# Designing a minibinder against a nuclear transport factor 2 family protein

Target, a nuclear transport factor 2 family protein: MIDTQEGFHKYLHDFNSGNFYDFVPKYYAEDAIFEKTGYTIHGAQNLADHFSQVLSAVVKEEITLIHYIKKDNLVAVELQIELIAIKDGFYIKDRKKGEKEIFYDTGFYNIENNKIVHARVYRRFTDRDTIDLAKMYGKE

Starting binder, 76 residues in three helices: GKTSRELREELRRIARIARKIGKKPTDEDDIEFLKEALKEAKRVYRESKNPFERMEASGLIIQLQSALVQIKRRRQ

Here is the predicted structure of the unmutated complex.
């Protein structure tokens, strides 16, 4: 479970595998809430559908852990997301197949009964990334 | 094209619709309504010169795409 740093590495490994109908119920409560800029997904089934049919329709993501902090039932992380368009289409913006982009996200996860009940993910928006944070800090 | 004020009003209306529909069961009439809202949200994304409006529109597009998937699942 993600209440340890090793558990979060496994969570990301399972996410990066792309089997979201297996992944989501493994880590998320049935009634979990997932929030990002401009949208909110209610429920594990809807979240699995979102990852499988909205995100994966256009892109593949590879997520790397930069920093992990835990206090009680709250997990906070800094993440690097490498995104490659696997098809022409719209995801966040218009994309052409093969196009790559790197994002840095911060995430907060509330845990109850060994499941994520609420995830909030915040993305840094800038066109000036000169430091590879995953390389600098992600092996620690 | 539309003015900045008109684009913000349109964005706000689309956001209300997406949040409302995403929280309760809907039917086939809602699918066509959501498809139109999605088209309008993409137009706001394309036409807005405000980076924050574009970012919000991008998130709304994702919300609407997910709502359409949710509705299709309920109808199966």
């Amino acid at each position: 479970m993600i209440d340890t740093q090793e558990g979060f590495h496994k969570y990301l490994h399972d996410f990066n595998s792309g089997n979201f109908y297996d992944f989501v119920p493994k880590y998320y409560a049935e009634d979990a809430i997932f929030e990002k800029t401009g949208y909110t997904i209610h429920g594990a089934q809807n979240l699995a559908d979102h990852f499988s049919q909205v995100l994966s329709a256009v892109v593949k993501e590879e997520i790397t852990l930069i920093h992990y902090i835990k206090k009680d039932n709250l997990v906070a992380v800094e993440l690097q997301i490498e995104l490659i368009a696997i098809k022409d289409g719209f995801y966040i913006k218009d994309r052409k197949k093969g196009e790559k982009e790197i994002f840095y996200d911060t995430g907060f996860y509330n845990i109850e009964n060994n499941k994520i009940v609420h995830a909030r993910v915040y993305r840094r928006f800038t066109d000036r990334d000169t430091i590879d944070l995953a390389k600098m800090y992600g092996k620690e | 094209g539309k003015t900045s004020r008109e684009l913000r009003e349109e964005l706000r209306r689309i956001a209300r619709i997406a949040r409302k529909i995403g929280k309760k069961p809907t039917d086939e009439d809602d699918i066509e309504f959501l498809k139109e809202a999605l088209k309008e949200a993409k137009r706001v994304y394309r036409e807005s010169k405000n980076p924050f409006e574009r970012m919000e529109a991008s998130g709304l597009i994702i919300q609407l795409q997910s709502a359409l998937v949710q509705i299709k699942r309920r109808r199966q």

The site on the target combines a helical face (Q45, N46, D49, H50, Q53, V54), a strand (Y39 to H42) and loops carrying T37, G38, F90 to D94 and F125. The binder covers it mainly with helix 3, from M55 to R73, while its Y45 in helix 2 rests on target F90 and K93.

Nothing here is measured in a laboratory: all structures and outcomes are computed. Each step modifies the current lead, the best design so far.

## Step 1: N50D and M55E

The predicted change in binding for N50D with M55E is essentially none. Binder position 50, in a loop, has no steady target contact with either residue. In helix 3, M55 packs on target T37 and F125, whereas glutamate keeps only T37, suggesting that the aromatic contact is dispensable. The starting design remains the lead.

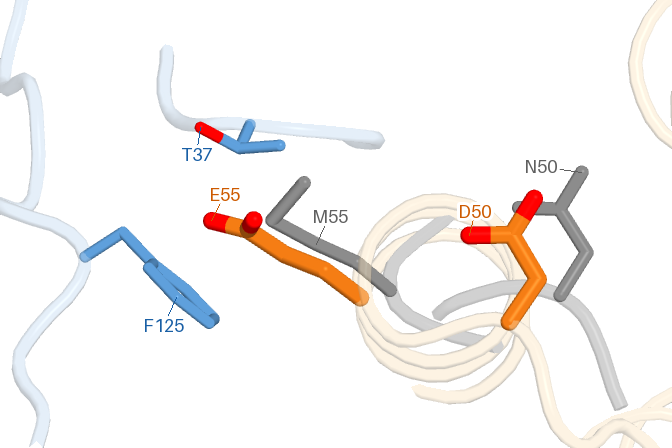
M55E and N50D with target T37 and F125; in close-ups, old side chains are gray, new ones orange and target residues blue. In every panel, a dashed line is a polar contact in that particular model; the discussion ignores those that don't recur across predictions.

## Step 2: G59A and Q70S

For binding to the target, G59A with Q70S is predicted to be neutral. Both lie in helix 3. G59 only grazes target T37 to Y39, and alanine's methyl settles against G38. Serine 70 replaces glutamine's packing on target N46 with a hydrogen bond. Other packing contacts come and go, and neither change is kept.

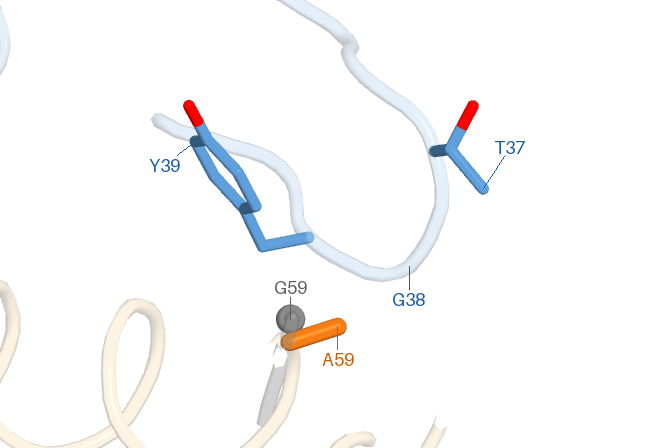
G59A with target T37, G38 and Y39.

## Step 3: G59V

With G59V, the binder likely ranks far below the current lead. Valine also reaches target G38, but binder Q63 loses its hydrogen bond to the target T40 backbone, and binder M55 and I62 lose packing. Valine branches right beside the backbone, a shape that may disturb the seating of helix 3. It is dropped.

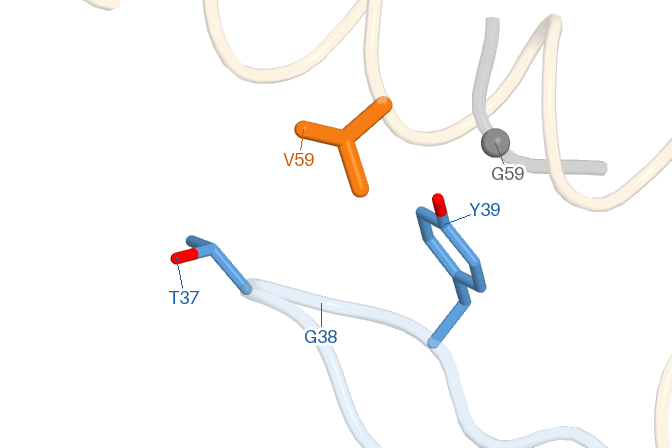
G59V with target T37, G38 and Y39.

## Step 4: Q70K

Q70K is worth a look, because it impairs predicted binding. Glutamine packs on target N46, while lysine hardly reaches it, and binder R73 stops packing on target D49. A long, positive side chain may fit poorly one turn from that arginine, despite the acid nearby. The lead keeps Q70.

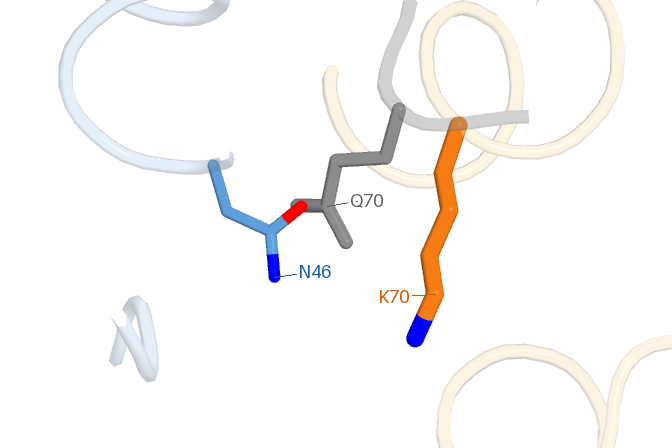
Q70K with target N46.

## Step 5: R73E

According to the prediction, the R73E variant binds about as well as the current lead. R73, late in helix 3, packs on target Q45 and D49 and forms a salt bridge with D49. Glutamate puts a like charge beside D49 but hydrogen-bonds to target Q53, which may compensate. The salt bridge seems inessential, though R73 stays.

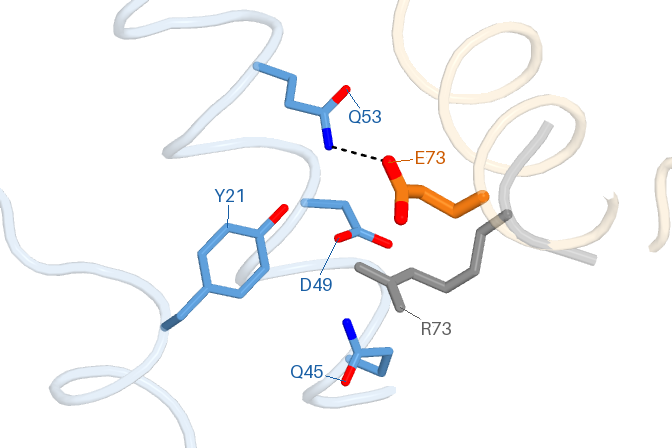
R73E with target Y21, Q45, D49 and Q53.

## Step 6: K23V and Q70S

The predicted change in binding for K23V with Q70S is an increase. Position 23, in helix 1, only brushes target H42 with either side chain. Serine 70 trades packing on target N46 for hydrogen bonds to N46 and D49, polar partners well suited to a hydroxyl. Binder R74 also bonds to N46, and binder V69 gains target V54. Since Q70S gave no gain alongside G59A, serine cannot take sole credit. This pair becomes the lead.

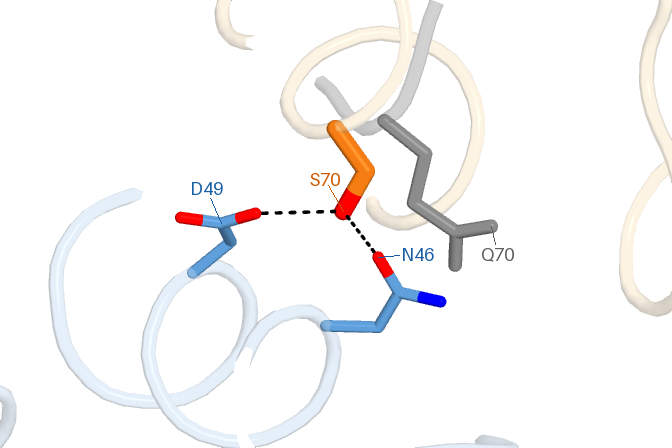
Q70S with target N46 and D49.

## Step 7: G59R, Q63R and S66F

For binding, G59R, Q63R and S66F together are predicted to be highly detrimental. In the lead, G59 lies beside target G38, Q63 packs on target Y39 and bonds to the T40 backbone, and S66 bonds to target H50. The variant cannot be placed reliably, so its contacts are unknown. Three larger side chains may overcrowd this face of helix 3, but none can be blamed individually. All are dropped.

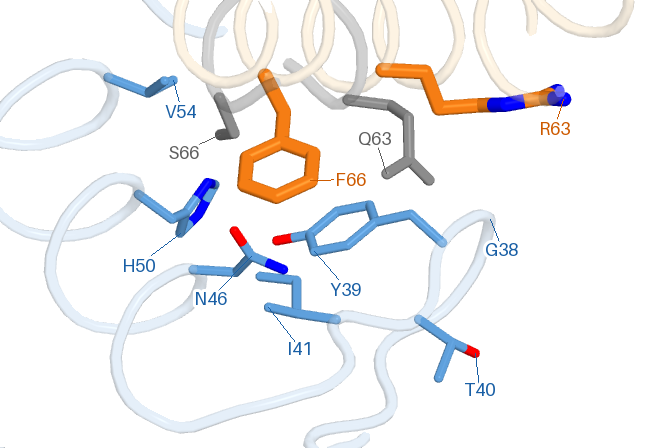
S66F and Q63R with target G38 to I41, N46, H50 and V54.

## Step 8: R46H and S66H

With R46H and S66H, the binder likely ranks well below the current lead. In helix 2, the salt bridge from R46 to target D94 becomes a histidine hydrogen bond. Histidine 66 gives up serine's bond to target H50 and packs on target I41 and N46. Binder V69, S70 and R74 lose the contacts gained in step 6. A ring at 66 may displace the helix, though the lost salt bridge could also matter. Neither is kept.

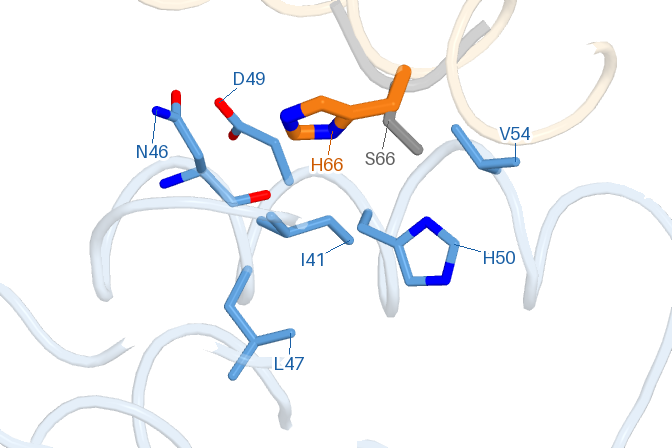
S66H with target I41, N46, D49, H50 and V54.

## Step 9: G59F

G59F is instructive, because it leaves predicted binding about level. Where glycine makes only glancing contact, phenylalanine packs on target T37, G38 and F125, while binder M55 loses T37. Size alone therefore does not explain valine's result; phenylalanine branches farther out and may swing its ring clear. G59 stays.

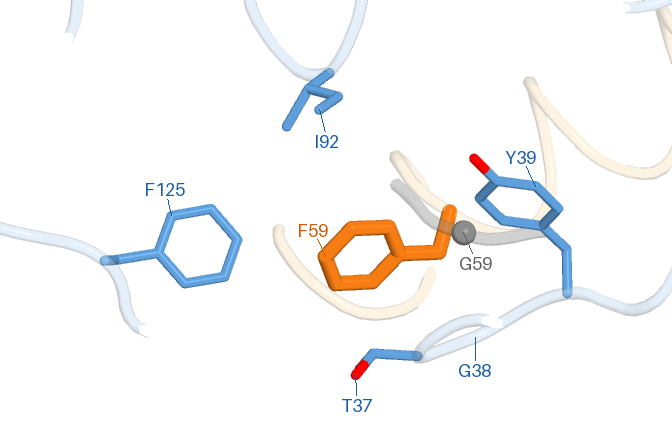
G59F with target T37, G38, Y39, I92 and F125.

## Step 10: K20E

According to the prediction, the K20E variant binds better than the current lead. Neither residue at this helix 1 position contacts the target steadily, but neighboring binder R19 gains packing on target T40. The effect appears indirect, perhaps because an acid eases repulsion in this lysine- and arginine-rich stretch. K20E joins the lead.

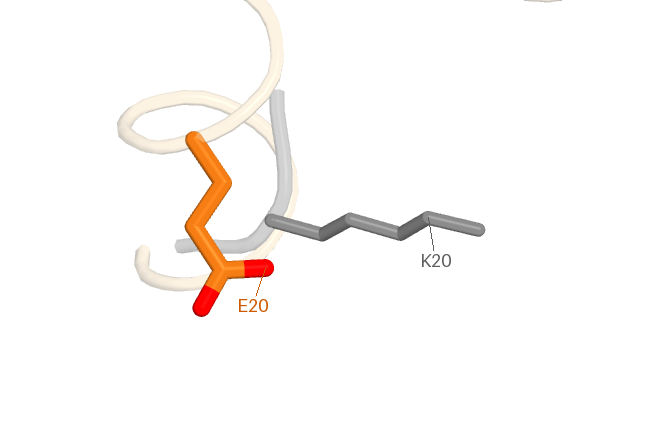
K20E, with no target residue close enough to draw.

## Step 11: F33A, L34I and F52R

The predicted change in binding for F33A, L34I and F52R is a decrease. Positions 33 and 34 in helix 2 and 52 in helix 3 lack steady target contacts before and after. Binder R19 loses target T40, while binder M55 gains target F125. Removing two aromatic rings might loosen the binder's own fold, but the contacts do not settle the cause. The lead is unchanged.

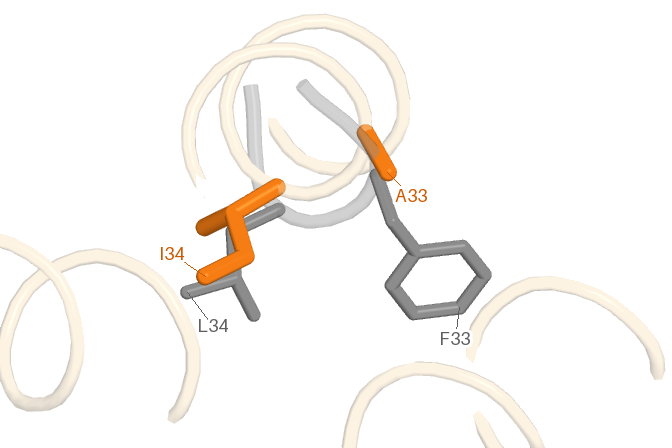
F33A and L34I, with no target residue close enough to draw.

## Step 12: K42L

For binding, K42L is predicted to be neutral. Binder K42, in helix 2, has no steady target contact, whereas leucine packs on target F90. Leucine suits an aromatic ring, but binder Y45 and I61 already cover this one, so it may add little. It is not kept.

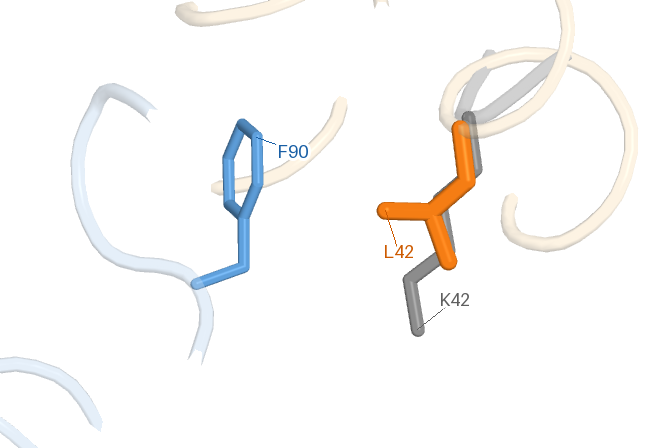
K42L with target F90.

## Step 13: I21L, G22S and P51R

With I21L, G22S and P51R, the binder likely ranks above the current lead. In helix 1, position 21 stays clear of the target, and position 22 keeps its backbone hydrogen bond to target N46. At the start of helix 3, arginine 51 just reaches target F125, which proline did not steadily touch. These small differences do not explain the gain. All three are carried forward.

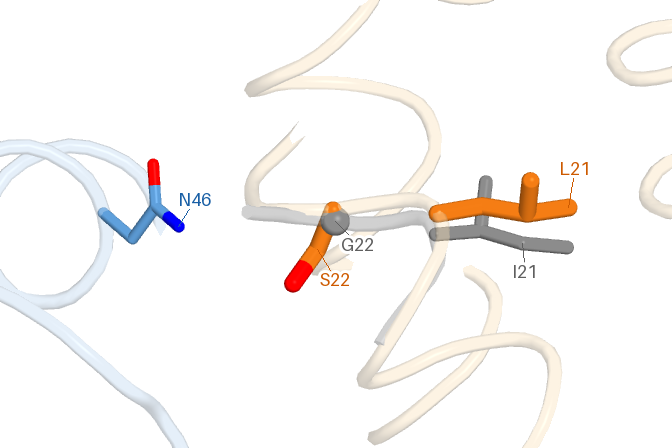
G22S and I21L with target N46.

## Step 14: K42L

K42L merits another look on the new lead, because it again leaves predicted binding unmoved. Leucine once more supplies the packing on target F90 that lysine lacks, and is again set aside.

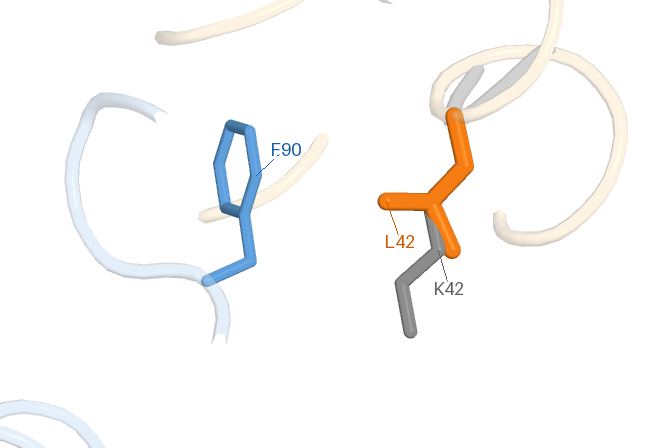
K42L with target F90.

## Step 15: I17V, D27T and K42L

According to the prediction, the variant with I17V, D27T and K42L binds much like the current lead. Positions 17, in helix 1, and 27, in a loop, have no steady target contact either way. Leucine 42 adds its familiar packing on target F90. None is retained.

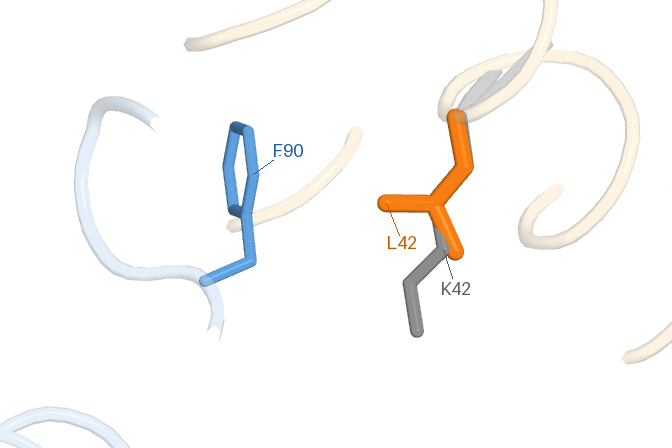
K42L with target F90.

## Step 16: M55R and Q65A

The predicted change in binding for M55R with Q65A is negligible. M55 now only skims target T37, while arginine's long side chain packs on T37 and F125. Alanine 65 still packs on target V54, suggesting that this helix 3 contact does not need glutamine's amide. The lead stands.

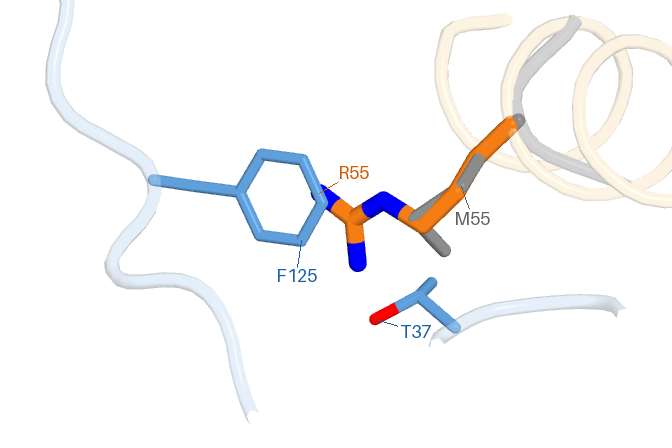
M55R with target T37 and F125.

## Step 17: E9R

For binding, E9R is predicted to be neutral. This helix 1 position has no steady target contact with either charge, which probably explains its tolerance. It is not adopted.

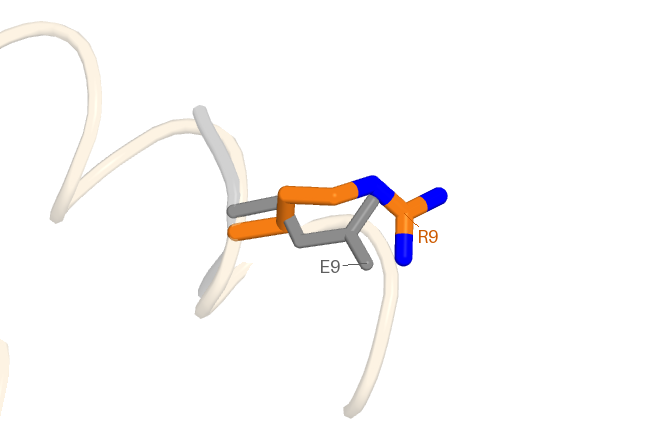
E9R, with no target residue close enough to draw.

## The final design

The best design comes from step 13 and carries K20E, I21L, G22S, K23V, P51R and Q70S. It is predicted to bind far better than the start, with a confidently modelled interface.

Final sequence: GKTSRELREELRRIARIARELSVKPTDEDDIEFLKEALKEAKRVYRESKNRFERMEASGLIIQLQSALVSIKRRRQ

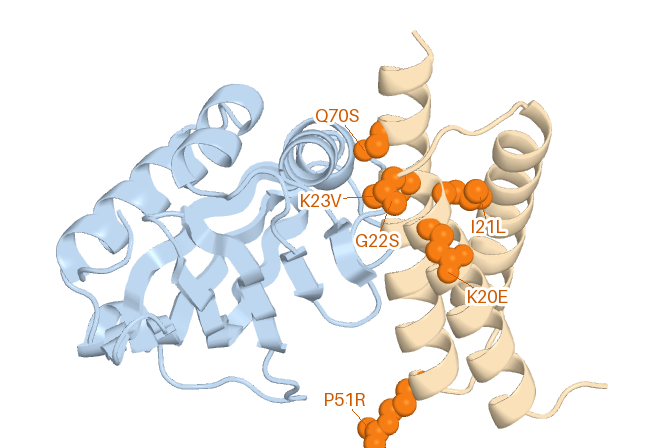
The final complex, with the target pale blue, the binder pale orange and side chains that differ from the start as orange spheres.

## What this target wants

The predictions favor a closely seated helix 3 that mixes hydrophobic packing with short polar side chains. Binder I61 covers target F90, I62 covers Y39 and I92, and V69 covers D49, Q53 and V54; these contacts suggest keeping all three hydrophobic, although none is varied here. Binder S58 and Q63 hydrogen-bond to the target backbone at I92 and T40. Binder S66 bonds to target H50, and S70 to N46 and D49.

The other helices flank this core. Binder Y45 lies on target F90 and K93, and R46 pairs with D94. In helix 1, R19 and V23 pack on the target strand, the S22 backbone bonds to target N46, and glutamate is favored over lysine at 20.

The predictions disfavor valine at binder position 59 and lysine at 70. They also caution against rings at 66 and removing F33 and F52, though that evidence comes only from combined changes. Positions 55, 65 and 73 appear tolerant, and extra packing from 42 or 59 brings no predicted gain.